Engineer: The target is single-stranded DNA-binding protein, and the site is a patch of strands and neighboring loops, met by a three-helix minibinder.

Target: MAGETQITLVGNLTADPELRFTPSGAAVASFTVASTPRTFNRQTQEWEDGEAMFLNCSVWRQAAENVAQSLTKGMRVIVQGRLRARSYDDRDGNRRTVFEVQVDEIGPSLRYATAQVTRTTNQGGGQQQAQGWGQPQGQPQQQGDPWANSGDTPPF

Starting binder: SELRRLYRRRRRFLRRIVREYGAQSSEAILFKLMSYQQLMFLAEREGDDRAAREYEQLAMRIWRSQ

In silico complex, binder last:
């Protein structure tokens, strides 16, 4: 199934997303999600937590910019996307294939956090009369980043 | 060395995933595929090019069966 299989994964960002732009100007954000599979032990008849696996993800266009502005290292996210193969030649001339998730939808998990959502503005030329959400009244200072306090994120 | 011990432990875990994760869900396919890819990279770091190639082929087999 030529990359049409949808996958959903939940995990934590290992670093801030990296935003880049292609020569044609398309935005892409890259990030890695740490997710821990569970395996069934037939001898003990119990499910066990394994080790974290690091899943490379990319998201394109406006969502890429939104991700770069919204998500940071350590945040728990829910990702829905499609599996993609990418090939390259390494320095020794060997063809290598790596796999990643091309993201269709992403959001912060609210299992352990709250979120504020700001609607992006529509560009339509003459539609600048409302600069969106009015004036945010919050303090500009950082107030105990919840992700900085989530030290229970697996150290992988 | 400590690094070798960490790699050996990681390799054992990855082999367990590919051997014992039996579900055919997209999540199981993802974890198996990623495990073979990581096994390939570990084999390359240890200079075992034959094992690396074998792991890459196993990963590609899973990918093409999707």

Analyst: All structures and binding changes here are computed predictions, not laboratory measurements. Each trial is compared with the template, the best design so far.

Engineer: What does Tyr21Trp/Met60Gln do to the starting binder?

Analyst: It makes a poorer predicted binder. In helix 1, Trp21 keeps the hydrogen bond to target Arg38's backbone but leaves Thr39. In helix 3, Gln60 gives up methionine's packing against target Phe99 and only grazes Thr97. Either replacement could be responsible.

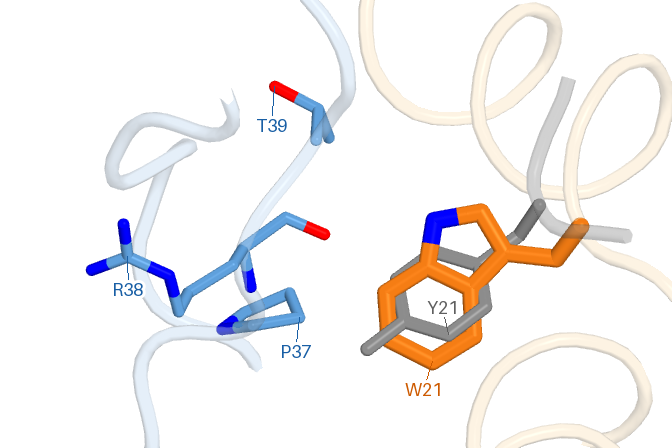
Tyr21Trp beside target Pro37, Arg38 and Thr39, with the old side chain gray, the new orange and target residues blue. The close-ups each come from a single predicted structure, whose polar contacts are dashed; only those that persist from model to model count as bonds in the text.

Engineer: And Ile17Arg/Leu30Tyr?

Analyst: That is a predicted loss. Tyr30, in helix 2, adds target Leu9 and Val101 to its nonpolar neighbors, but Arg17 trades target Pro37 for Thr39, and binder Ser26 loses its bond to target Gln6. The larger residues may disturb the surrounding fit.

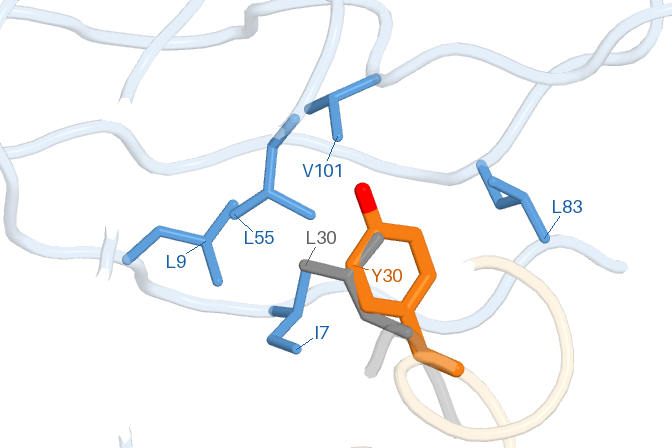
Leu30Tyr among target Ile7, Leu9, Leu55, Leu83 and Val101.

Engineer: What about Phe13Ile, in helix 1?

Analyst: It is predicted to be harmful. Phenylalanine lies across target Pro37, Gly50, Glu51 and Met53, whereas isoleucine reaches only Glu51. A short, branched chain probably cannot cover this surface.

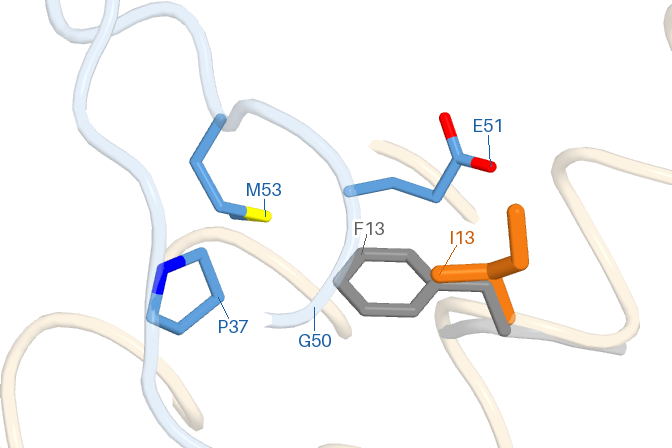
Phe13Ile beside target Pro37, Gly50, Glu51 and Met53.

Engineer: How does Arg10Pro/Phe13Tyr fare?

Analyst: It is less likely to bind, by the model. Pro10 forfeits a salt bridge to target Glu51 and may strain the helix. Tyr13 bonds to that glutamate's backbone but leaves target Pro37 and Met53.

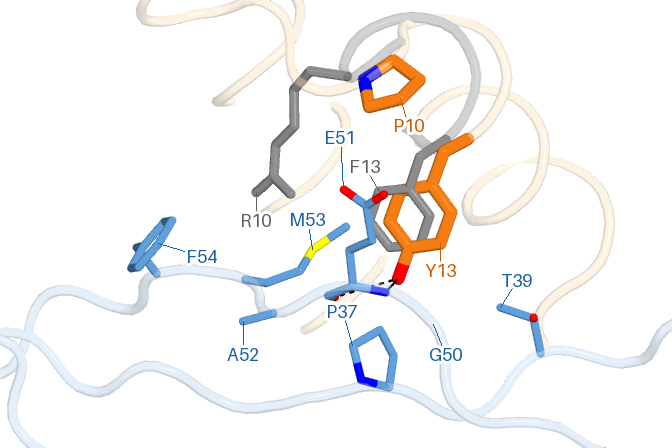
Arg10Pro/Phe13Tyr near target Pro37, Glu51, Ala52 and Met53.

Engineer: And Phe13His alone?

Analyst: Another predicted loss. Like tyrosine, histidine bonds to target Glu51's backbone while losing Pro37 and Met53. The hydrogen bond apparently does not repay the missing nonpolar contact.

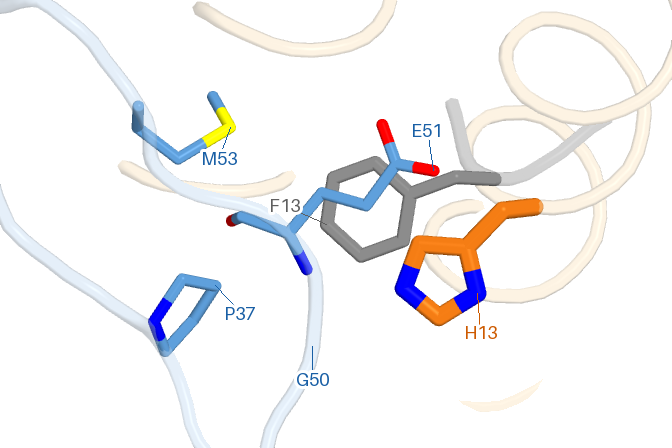
Phe13His beside target Pro37, Gly50, Glu51 and Met53.

Engineer: What happens with Arg10His/Phe13Arg?

Analyst: The result is a poorer predicted binder. The binder shifts, His10 finds no lasting partner, and Arg13 retains only target Gly50. Losing both a charge pair and the ring's coverage is a plausible cause.

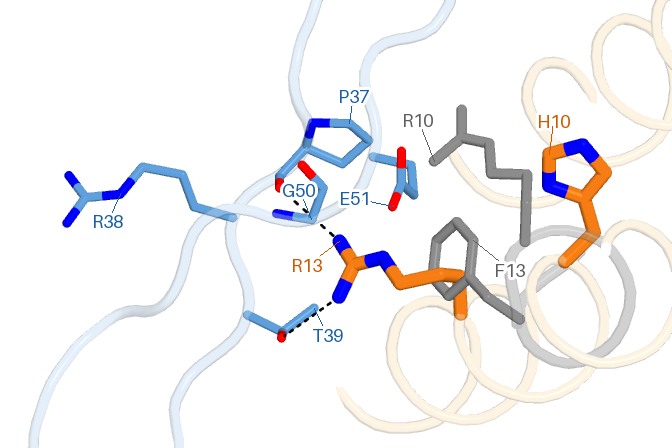
Arg10His/Phe13Arg near target Pro37, Gly50 and Glu51, with the old binder overlaid on the new pose.

Engineer: What of the neighboring Leu14His?

Analyst: It is predicted to be harmless, and the starting design remains the template. Histidine rests more fully on target Met53, but the binder moves and its Arg10 releases target Glu51, so the effects may cancel.

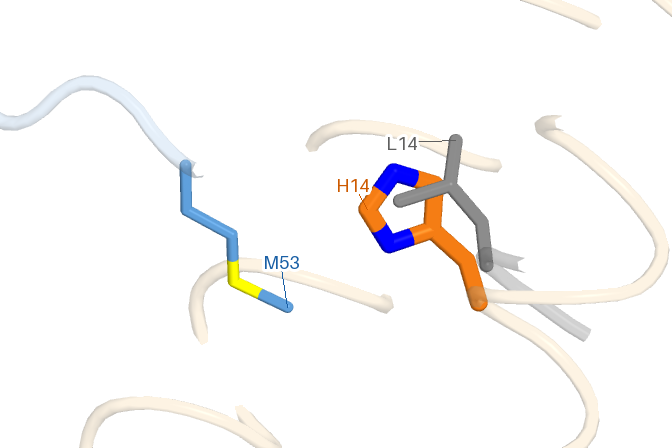
Leu14His beside target Met53.

Engineer: In helix 2, what does Gln37Phe do?

Analyst: It is predicted to be harmful. Glutamine lies against target Val98 and hydrogen-bonds to Phe99's backbone, a bond that a phenyl ring cannot make. That may be the reason, but the variant cannot be placed reliably.

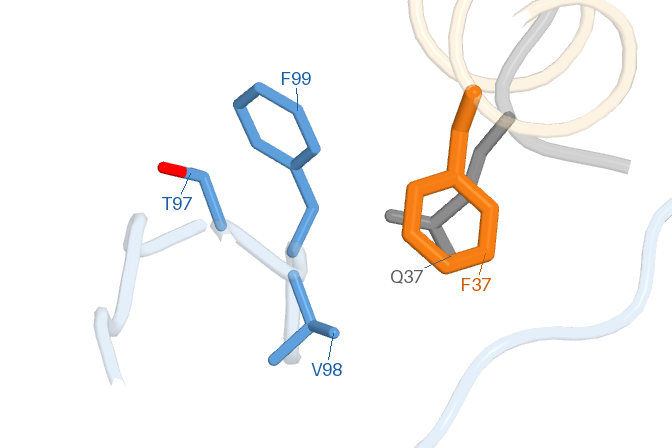
Gln37Phe near target Thr97, Val98 and Phe99.

Engineer: And Phe31Tyr/Trp63Phe?

Analyst: This is a better predicted binder and becomes the template. In helix 2, Tyr31 keeps target Pro37 and Met53 and adds a hydrogen bond to Ser35. In helix 3, Phe63 keeps target Leu83, Arg84, Ala85 and Phe99 and adds Ala2 and Gly3. Neither can be credited alone.

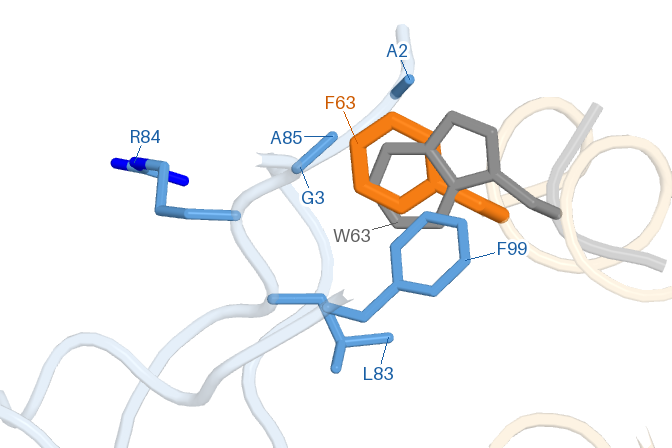
Trp63Phe among target Ala2, Gly3, Leu83, Arg84, Ala85 and Phe99.

Engineer: How does Tyr21Asp compare with that template?

Analyst: Predicted binding is about level, so it is not kept. Aspartate loses tyrosine's contacts with target Pro37 and Arg38, while binder Arg16 gains a salt bridge to target Glu48, perhaps compensating.

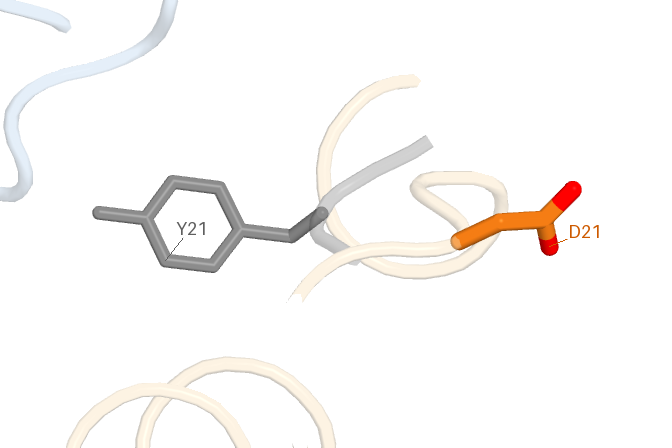
Tyr21Asp, with the old binder overlaid on the new pose and no target residue near enough to draw.

Engineer: What about Leu33Asp/Phe63Tyr?

Analyst: A large predicted loss. In the template, Leu33 of helix 2 and Phe63 both touch target Phe99. Burying a charge there is probably costly, but the variant's placement is uncertain, and the tyrosine may contribute.

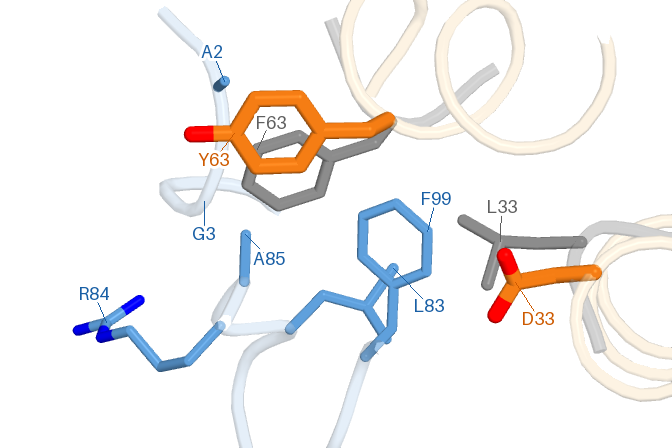
Leu33Asp/Phe63Tyr overlaid on the earlier pose, near target Leu83, Ala85 and Phe99.

Engineer: And Gln37Met/Glu44Arg, both in helix 2?

Analyst: The pair is less likely to bind, by the model. Met37 touches target Phe99 but loses the bond to its backbone. Arg44 turns a salt bridge with target Arg96 into a meeting of positive charges. Both changes plausibly hurt.

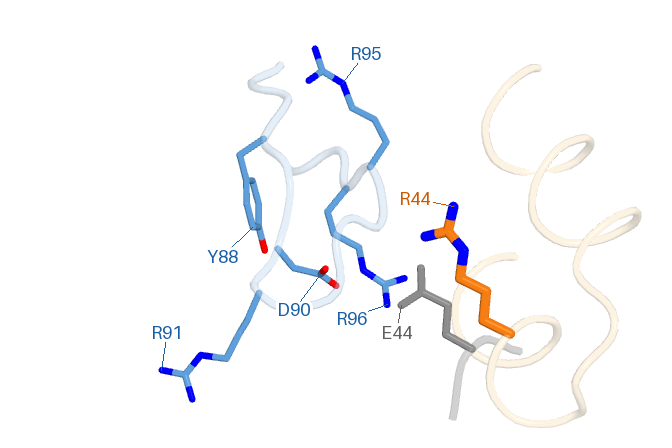
Glu44Arg near target Tyr88, Asp90 and Arg96.

Engineer: What does Glu56Gln do in helix 3?

Analyst: It is predicted to be harmless, and the template stays. Glutamine gives up the salt bridge to target Arg96 and the bond to Thr97's backbone, which suggests these are dispensable.

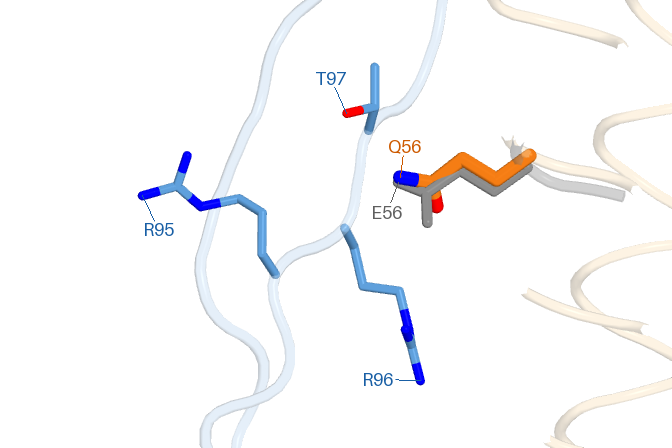
Glu56Gln beside target Arg95, Arg96 and Thr97.

Engineer: Farther along that helix, Ala59Gly/Phe63Val?

Analyst: That is a predicted gain, and both are carried forward. Gly59 only brushes target Phe99, where alanine packed, and Val63 keeps just Leu83, Arg84 and Phe99 of the target. Meanwhile binder Ser26, Ile29 and Gln37 gain packing against target Thr8, Ile7 and Phe99, respectively. Less bulk may let helix 2 settle onto the strands.

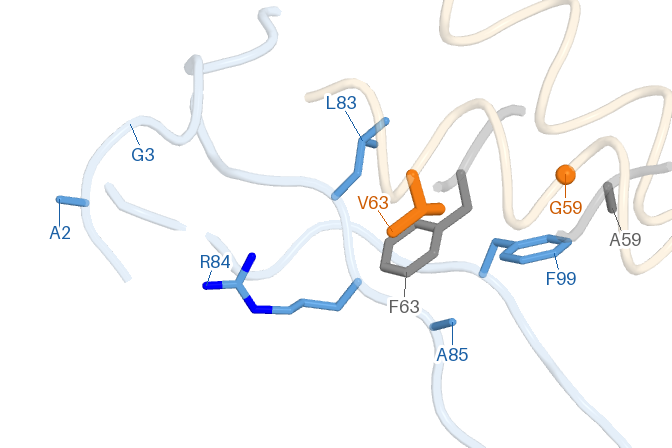
Ala59Gly/Phe63Val near target Leu83, Arg84 and Phe99.

Engineer: What if Val63Phe restores the ring?

Analyst: It is a poorer predicted binder. The ring regains target Ala2 and Ala85, but binder Ser26 leaves target Thr8 and binder Tyr21 loses its bond to target Arg38. Alongside Gly59, valine itself is favored, perhaps through a better overall fit.

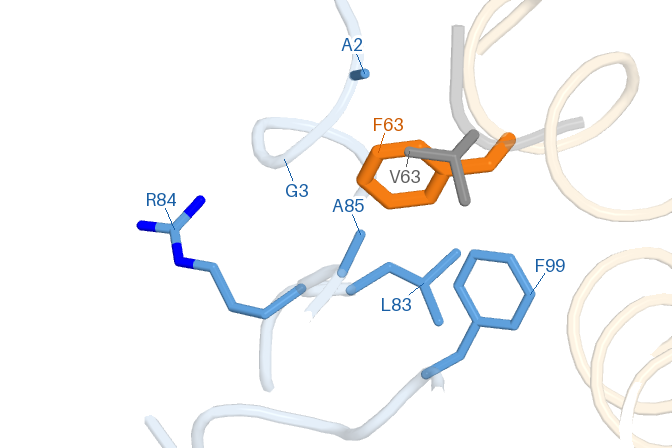
Val63Phe near target Ala2, Leu83, Ala85 and Phe99, with the old binder overlaid on the new pose.

Engineer: And the adjacent Ile62Leu?

Analyst: It is about as likely to bind, by the model, and is not adopted. Isoleucine only skims target Leu83 and leucine has no consistent contact, so little seems at stake.

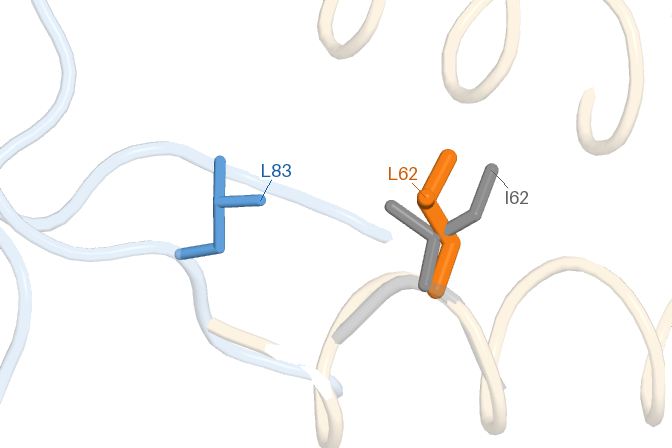
Ile62Leu beside target Leu83.

Engineer: Back in helix 1, what about Glu20Gln?

Analyst: It is predicted to be helpful and joins the template. Glutamate has no stable partner, whereas glutamine sits against target Thr39 and Trp47 and hydrogen-bonds to Phe40's backbone. A neutral amide can donate a hydrogen bond and is probably easier to bury here.

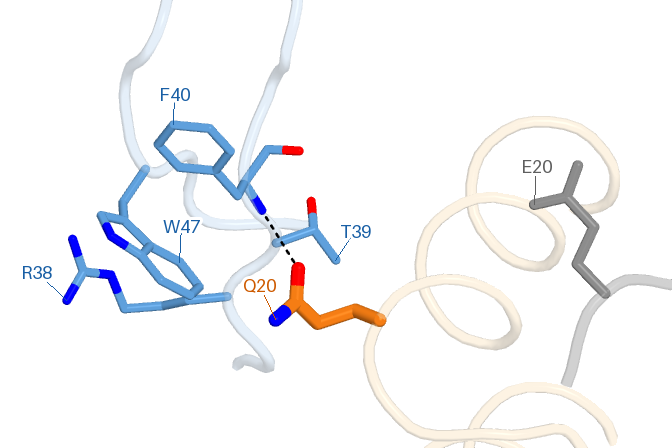
Glu20Gln near target Arg38, Thr39, Phe40 and Trp47, with the old binder overlaid on the new pose.

Engineer: Which design is best overall?

Analyst: The one carrying Glu20Gln/Phe31Tyr/Ala59Gly/Trp63Val, a far better predicted binder than the start, with a confidently modelled interface.

Final binder: SELRRLYRRRRRFLRRIVRQYGAQSSEAILYKLMSYQQLMFLAEREGDDRAAREYEQLGMRIVRSQ

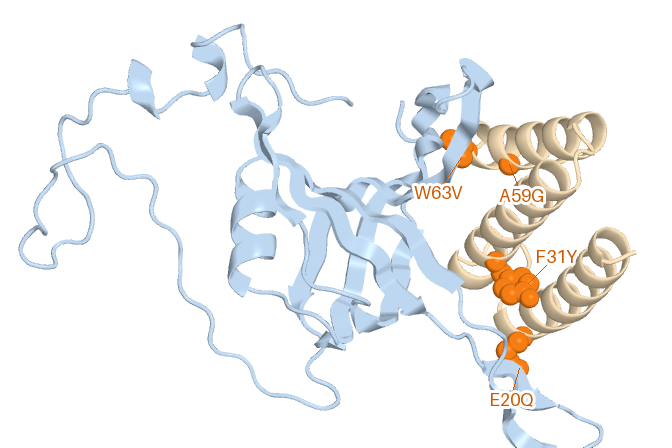
The final complex, with the target pale blue, the binder pale orange and side chains that differ from the start as orange spheres.

Engineer: So what does this target want from a binder?

Analyst: The predictions favor a nonpolar center, with binder Leu30, Leu33, Met34 and Met60 covering target Ile7, Met53, Leu55, Leu83 and Phe99. Size matters locally: binder position 13 prefers phenylalanine to isoleucine or histidine, although its ring touches only target Gly50 in the final design, while position 63 prefers valine to phenylalanine when Gly59 is present. Tyr31 and Gly59 have support only as members of pairs.

Around that center, they favor glutamines at binder positions 20 and 37, bonding to the target backbone, and complementary charges: binder Arg9 and Arg10 at target Glu51, and binder Glu44 at target Arg96. Binder positions 14, 21, 56 and 62 each tolerate a single replacement.

The predictions disfavor phenylalanine at binder position 37. Less certainly, since the evidence comes from paired replacements, they argue against aspartate at 33, arginine at 44, glutamine at 60 and removing Arg10.